# Designing a minibinder for a DUF1878 domain-containing protein

The target is a DUF1878 domain-containing protein from Anaerobacillus.

Target sequence: METNEEKILKLEFYQELLLSVTNTAYPFYSLIINNKLSKKEVEEIFYLCKHLNNEYEKQKEEGFVTFFPLLTHFVGMLNYKLDPFQTLGALHDQGIYRDLTNELIKASKQT

Starting binder sequence: DDDDEEEEEIKKKLKEMKNILRSIIIVRKQYKAAQEKGDGKNEEKVERLKKMMRELLEMMEKLEEELRQ

Backbone model:
Amino acid sequence: METNEEKILKLEFYQELLLSVTNTAYPFYSLIINNKLSKKEVEEIFYLCKHLNNEYEKQKEEGFVTFFPLLTHFVGMLNYKLDPFQTLGALHDQGIYRDLTNELIKASKQT
Amino acid sequence: DDDDEEEEEIKKKLKEMKNILRSIIIVRKQYKAAQEKGDGKNEEKVERLKKMMRELLEMMEKLEEELRQ
């Protein structure tokens, strides 16, 4: 009978194998796994991104061309376990809120 | 001359926005350190850092409003 510790070690090995397969195609999911975020923590990150995207679309409709305050909100509110700038790149490369994340990456290079 | 004065005011606000972002990054680093070491030991420090972050974000929001109007 497999012990709980043996089950945990096997799951950790499976996680390593899955990460090696997914790192290029799913960089944001790789960050989640590597930093051991819970489902609730990930839901909060998507809520933050959705909120910022709604603001981005409103500001774009109003004619804004720069979005530095949205970047500061993202950096200030992002879960502390993730690096904000690495996460922006990962979200963008995975296609999650791609227009928003592209604009925030542009804003970060203007600092 | 009016254009020059307005441009200089915009530059001052952009510089202030960059300083606020720098402050946010510092507070975020302190918050991460407090969370990683604190099993609830530094609850007051964690709450103060959350308040500081909120204030910095509010300052940024006010600056954005001033640039629009």

All structures and outcomes here are computed rather than measured, and may not reflect real binding.

## Trial 1: M53I and E61Y

Following M53I and E61Y, the binder is predicted to bind much more strongly. Both mutations sit on its second helix. I53 lies against target G76 as methionine did, and a compact, branched side chain may suit the flat patch a glycine leaves. Y61, like the glutamate, makes no consistent contact. Elsewhere, binder L57 picks up target T72, while binder E64 loses its hydrogen bond to target Q59. These shifts hardly explain so large a gain. The variant becomes the template, the best design so far, on which further mutations are made.

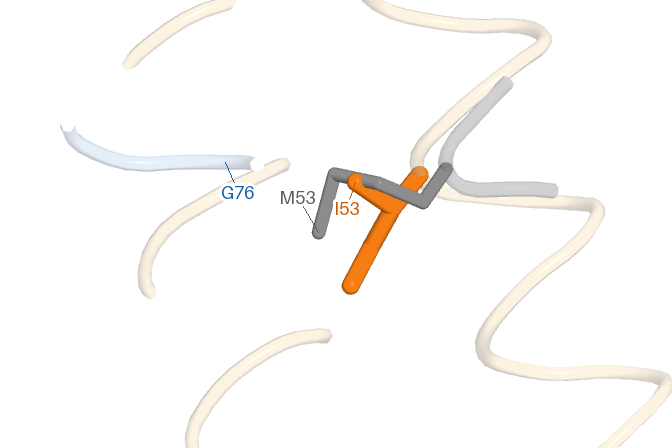
M53I beside target G76, with the old side chain in gray, the new one in orange and target residues in blue. Each close-up shows one of several predicted models, with close polar atoms joined by dashes; the description keeps to bonds found in a majority of the models.

## Trial 2: L57M and E64R

Judged against the template, the L57M/E64R variant has a far looser predicted hold. M57 keeps target H73 and M77 but loses T72, and binder L21 also leaves T72, for L71. R64 adds target F64 to its contact with P69. Poorer packing around T72 or the charge reversal could be responsible. The template stays.

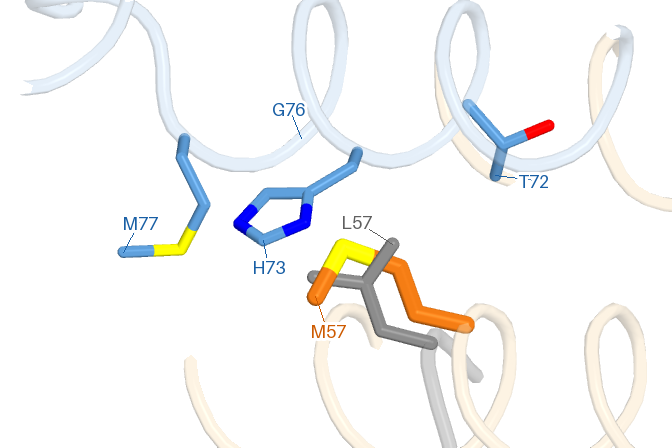
L57M among target T72, H73, G76 and M77.

## Trial 3: R28H and E36Q

The R28H and E36Q mutations severely compromise predicted affinity, and the binder can no longer be placed reliably. In the template, R28 on the first helix hydrogen-bonds to the target backbone at V75, L78, N79 and L82, where a helix runs into a loop, and rests against L78 and P84. Histidine is probably too short to do this. Binder E36 only grazes target Y80, making it the lesser suspect. Neither mutation is kept.

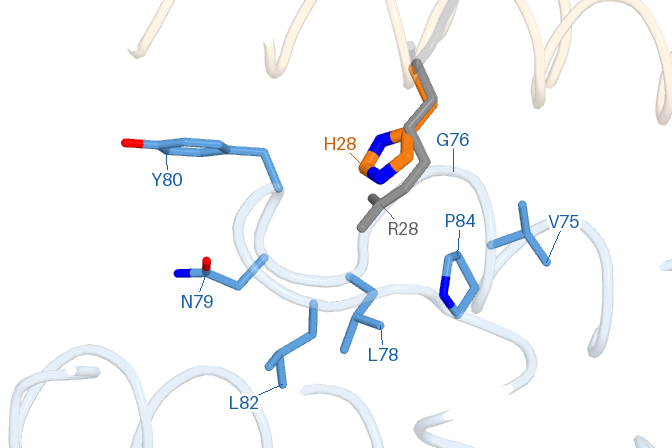
R28H overlaid on the template's pose, near target V75, L78, N79 and L82.

## Trial 4: R28W and M60A

As for R28W with M60A, the pair greatly weakens predicted affinity and leaves the binding position uncertain. Tryptophan offers bulk, but its rigid ring cannot donate hydrogen bonds in several directions as arginine does. Alanine shortens a side chain that touches target F68, P69 and T72. This trial cannot separate the two effects, and the template stands.

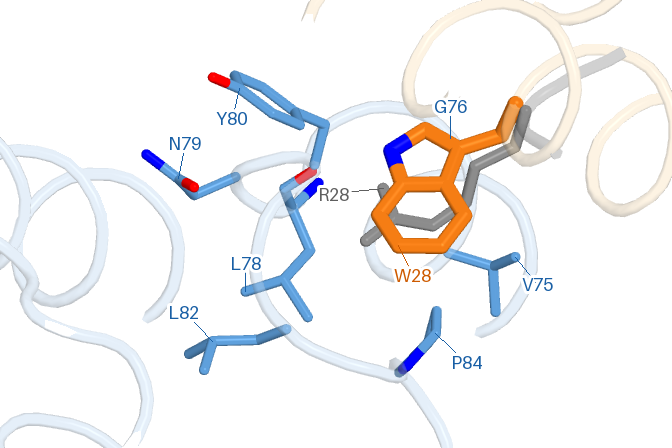
R28W superposed on the template's pose, beside target V75, L78, N79 and P84.

## Trial 5: R28Y and E64Q

The model says R28Y with E64Q weakens the interface drastically, with no dependable docking. Tyrosine's hydroxyl looks a poor substitute for a guanidinium group surrounded by backbone oxygens. E64Q is chemically milder, removing a charge next to target P69 while keeping the shape. The variant is dropped.

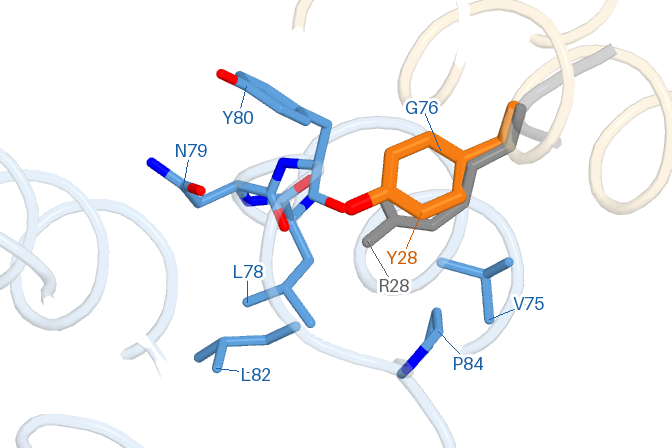
R28Y on the template's pose, with target V75, L78, N79 and L82.

## Trial 6: R28W and R68Q

If the binder undergoes R28W and R68Q, its complex is expected to form far less readily. Its placement is unresolved, so what becomes of binder residue 68's contact with target F64 is unknown. Tryptophan at 28 has now fared similarly with different partners, which points toward the missing R28. The template is unchanged.

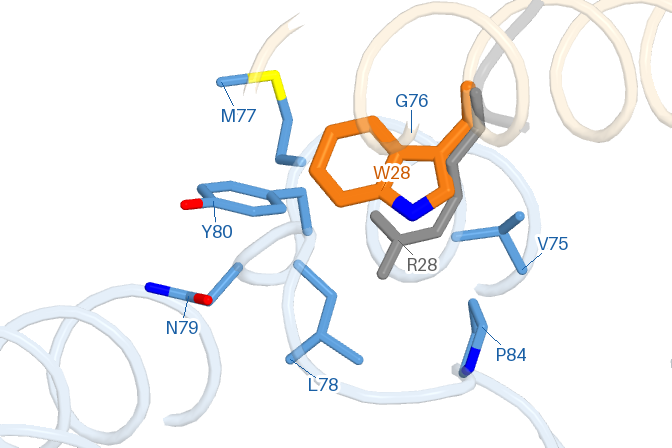
R28W overlaid on the template's pose, near target V75, M77, L78 and N79.

## Trial 7: R28W and Q35I

Following R28W and Q35I, predicted binding is much weaker, and the model settles on no trustworthy arrangement. Binder Q35 lies against target Y80, whose ring might reasonably accept an isoleucine. Any such benefit is hidden, probably by the loss of R28's hold on the same loop. Both mutations are discarded.

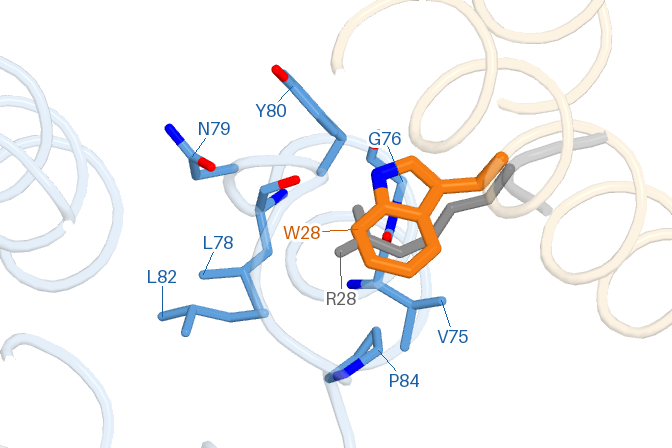
R28W laid over the template's pose, beside target L78, N79, Y80 and P84.

## Trial 8: R28E and M60F

Against the template, the R28E/M60F variant's computed hold is far looser and its position doubtful. Glutamate brings a negative charge and no hydrogen-bond donor to backbone oxygens that would likely repel it. Phenylalanine at 60 might also crowd target F68, P69 and T72. The template stays.

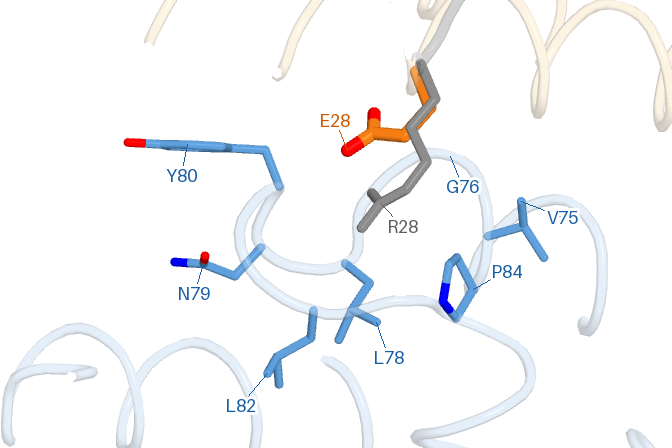
R28E on the template's pose, among target V75, L78, N79 and L82.

## Trial 9: R28H and I53A

The R28H and I53A mutations sharply reduce predicted affinity, leaving no credible docked structure. Alanine would cover less of target G76 than isoleucine does. However, histidine at 28 gives the same result in trial 3 with I53 intact, so this says little about position 53. Neither is carried forward.

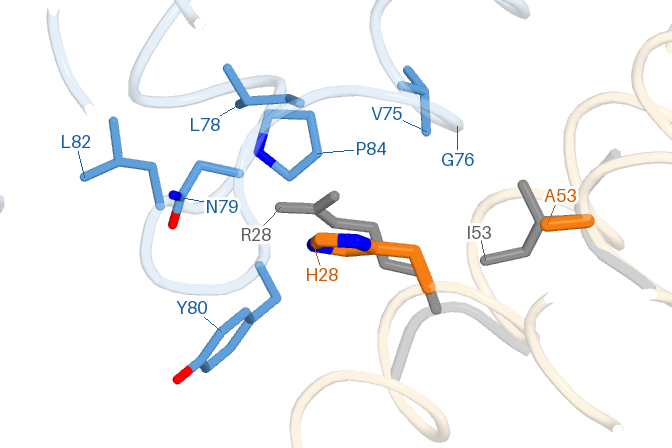
R28H and I53A overlaid on the template's pose, near target V75, G76, L78 and N79.

## Trial 10: R28N and E64V

For R28N with E64V, predicted affinity drops steeply and the binder's placement is uncertain. Asparagine can donate hydrogen bonds, but it is short and neutral, suggesting that the target loop needs reach or charge as well. Valine's effect beside target P69 cannot be judged. The template is retained.

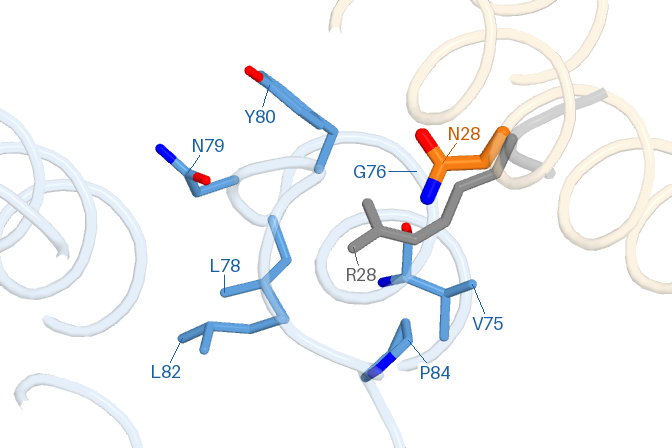
R28N superposed on the template's pose, with target V75, L78, N79 and L82.

## Trial 11: L57F and E64D

The model says L57F with E64D weakens the interface greatly. F57 still meets target H73 and M77 but loses T72, as methionine does in trial 2. The shorter D64 still touches target P69. Leucine's shape may fit this stretch of target helix better than a flat ring, though position 64 changes in both trials and could share the blame. The variant is set aside.

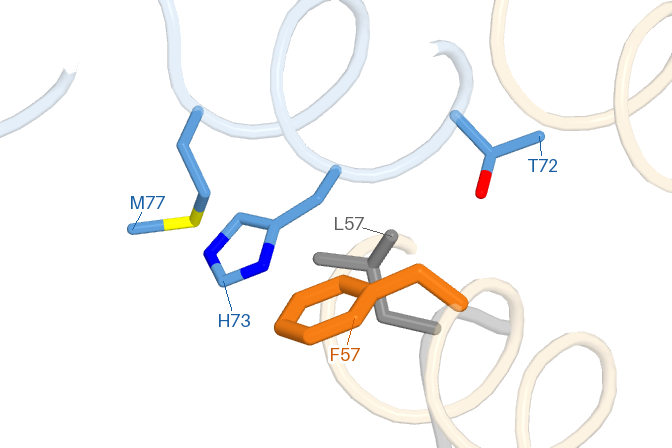
L57F against target T72, H73 and M77.

## Trial 12: I24V and E64Q

With I24V and E64Q, the complex is expected to form more readily. Although smaller, V24 on the first helix keeps target V75 and gains T72. Q64 restores the hydrogen bond to target Q59 and adds F64 to its contact with P69. A neutral amide may be more comfortable than a carboxylate beside these nonpolar rings.

Other binder residues gain too: K18 meets target F68, K32 hydrogen-bonds to the backbone of Y80, and Y61 reaches H73. The helices seem to seat better, though neither mutation can be credited alone. E64Q's presence here also implicates R28Y in trial 5. This variant is the new template.

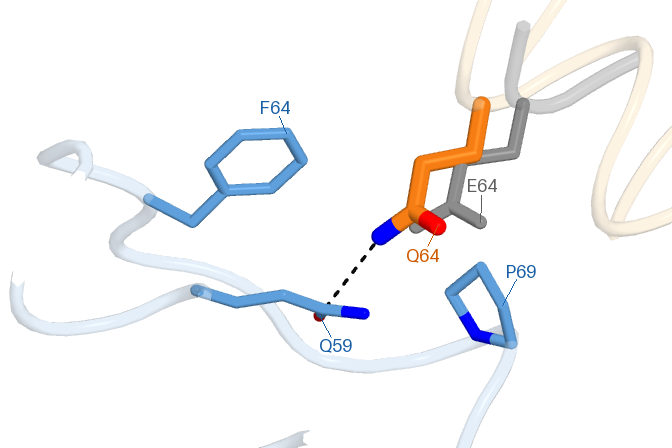
E64Q beside target Q59, F64 and P69.

## Trial 13: L21V and M60A

Following L21V and M60A, the binder is predicted to bind more strongly. On the first helix, V21 keeps target F68 and trades T72 and V75 for L71 and T111. On the second, A60 keeps P69 and T72 but releases F68, while binder M17 gains P69. Trimming both side chains may let the binder settle closer around the target helix. M60A is tolerated in this setting, which makes R28W the likelier cause of the loss in trial 4. Both mutations join the template.

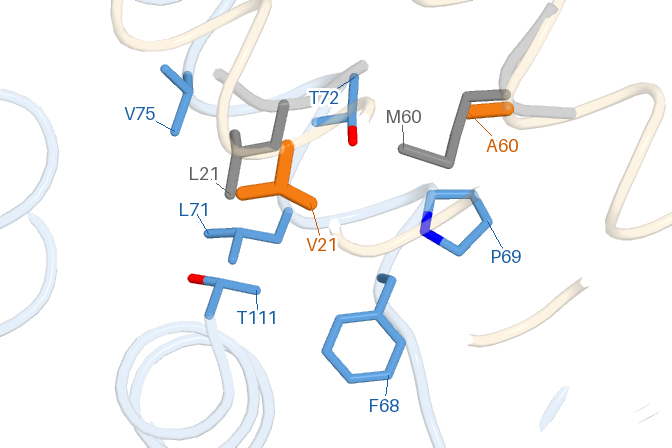
L21V and M60A around target F68, P69, L71, T72, V75 and T111.

## Trial 14: V24A and R28W

Relative to the template, the V24A/R28W variant's predicted hold is far looser, and its docking is unreliable. Alanine shortens the side chain facing target T72 and V75. If that frees room for tryptophan, it is no rescue, which suggests the trouble at 28 goes beyond bulk to the missing hydrogen bonds. The template stands.

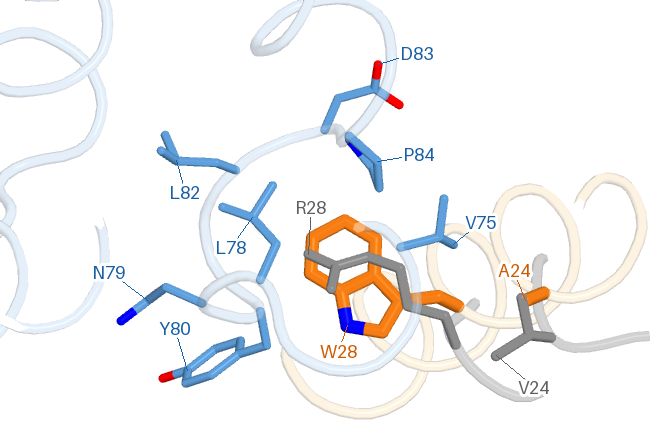
R28W and V24A overlaid on the template's pose, near target V75, L78, N79 and P84.

## Trial 15: R28N and Y31L

The R28N and Y31L mutations badly compromise predicted affinity, and no convincing complex emerges. Both positions face the same target loop: R28 holds its backbone, and Y31 lies against Y80. Leucine gives up an aromatic ring, but the result resembles trial 10, so asparagine may be explanation enough. Neither is kept.

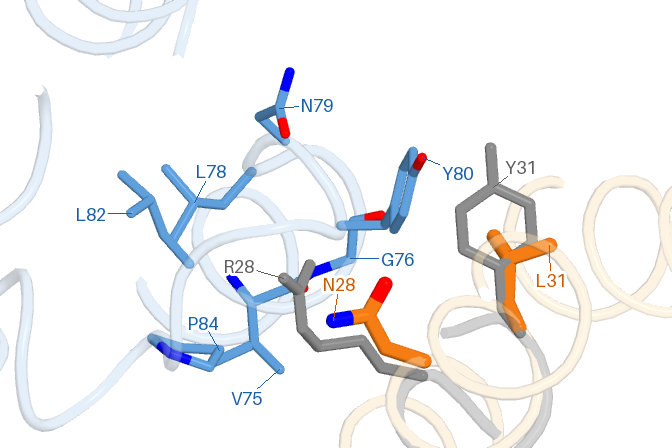
R28N and Y31L on the template's pose, beside target L78, N79, Y80 and L82.

## Trial 16: M17I and L57M

As for M17I with L57M, the pair weakens predicted affinity. I17 keeps target F68 and P69, and this time M57 keeps T72 along with H73 and M77. The contacts therefore do not explain the decline, and losing T72 cannot be the whole story for variants at 57. Isoleucine's lower helix propensity or methionine's greater flexibility might contribute. The template stays.

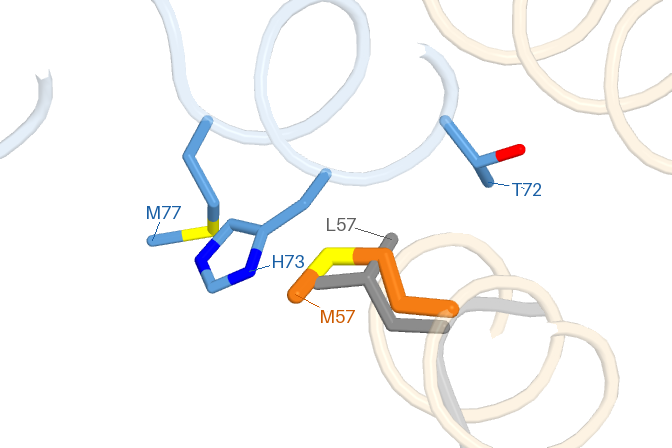
L57M alongside target T72, H73 and M77.

## Trial 17: R28Y and L57F

The model says R28Y with L57F weakens the interface severely, leaving the binder's position undetermined. Rings replace both the arginine that holds the target loop and the leucine over target T72, H73 and M77. Each mutation has already appeared in a much poorer variant, and either may be costly here. The pair is dropped.

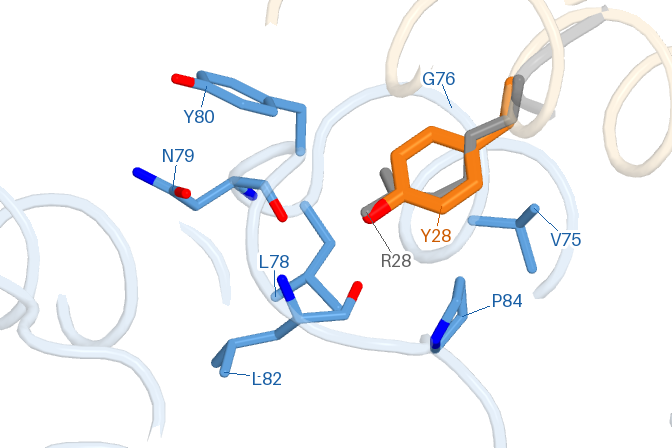
R28Y laid over the template's pose, near target V75, L78, N79 and L82.

## Trial 18: K32A and Y61N

If the binder undergoes K32A and Y61N, its complex is expected to form less readily. A32 still touches target Y80 but loses the hydrogen bond to its backbone. In this template Y61 covers target P69, L70 and H73 and hydrogen-bonds to H73, whereas N61 keeps only the hydrogen bond. Either the lost aromatic packing or the lysine's lost bond could account for the drop. The template is unchanged.

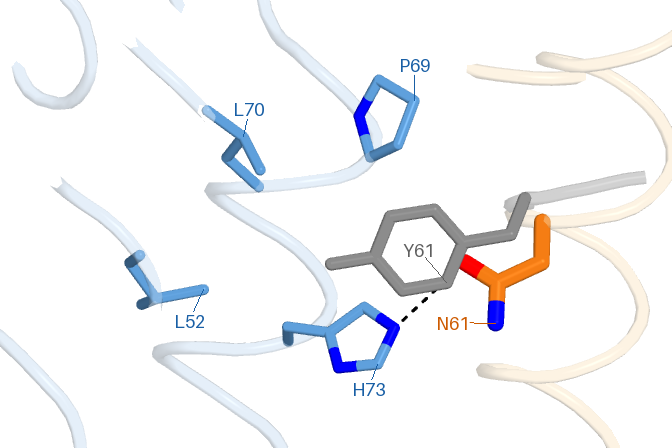
Y61N near target L52, P69, L70 and H73.

## The final design and what the target wants

The best design is the template from trial 13, carrying L21V, I24V, M53I, M60A, E61Y and E64Q. Its predicted binding is far better than the starting design's, and its interface is modelled with confidence.

Final binder sequence: DDDDEEEEEIKKKLKEMKNIVRSVIIVRKQYKAAQEKGDGKNEEKVERLKKMIRELLEMAYKLQEELRQ

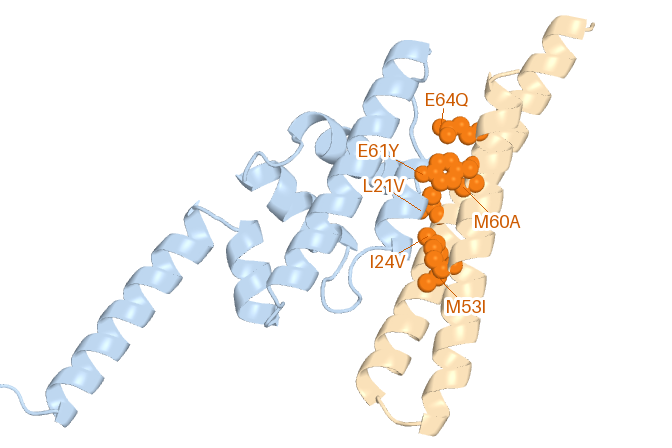
The whole final complex, with the target in pale blue, the binder in pale orange and side chains that differ from the start as orange spheres.

Above all, the predictions favor arginine at binder position 28, a long, positive hydrogen-bond donor for the target backbone at V75, L78, N79 and L82. Every variant with histidine, tryptophan, tyrosine, glutamate or asparagine there loses a well-defined binding position, whatever the accompanying mutation. Nearby, binder Y31, K32, Q35 and E36 surround target Y80, with lysine long enough to bond to its backbone.

Along the target helix from F68 to M77, the predictions favor nonpolar side chains of modest size: methionine at binder position 17, valines at 21 and 24, isoleucine at 53, leucine at 57 and alanine at 60. Toward the end of the second helix, they favor an aromatic Y61 against target H73 and a neutral Q64 bonded to target Q59, with binder R68 forming a salt bridge to target E62.

Because all mutations come in pairs, these individual preferences are inferences. The predictions argue most strongly against replacing R28, and more tentatively against methionine or phenylalanine at 57, arginine or aspartate at 64, and shortening K32 and Y61 together.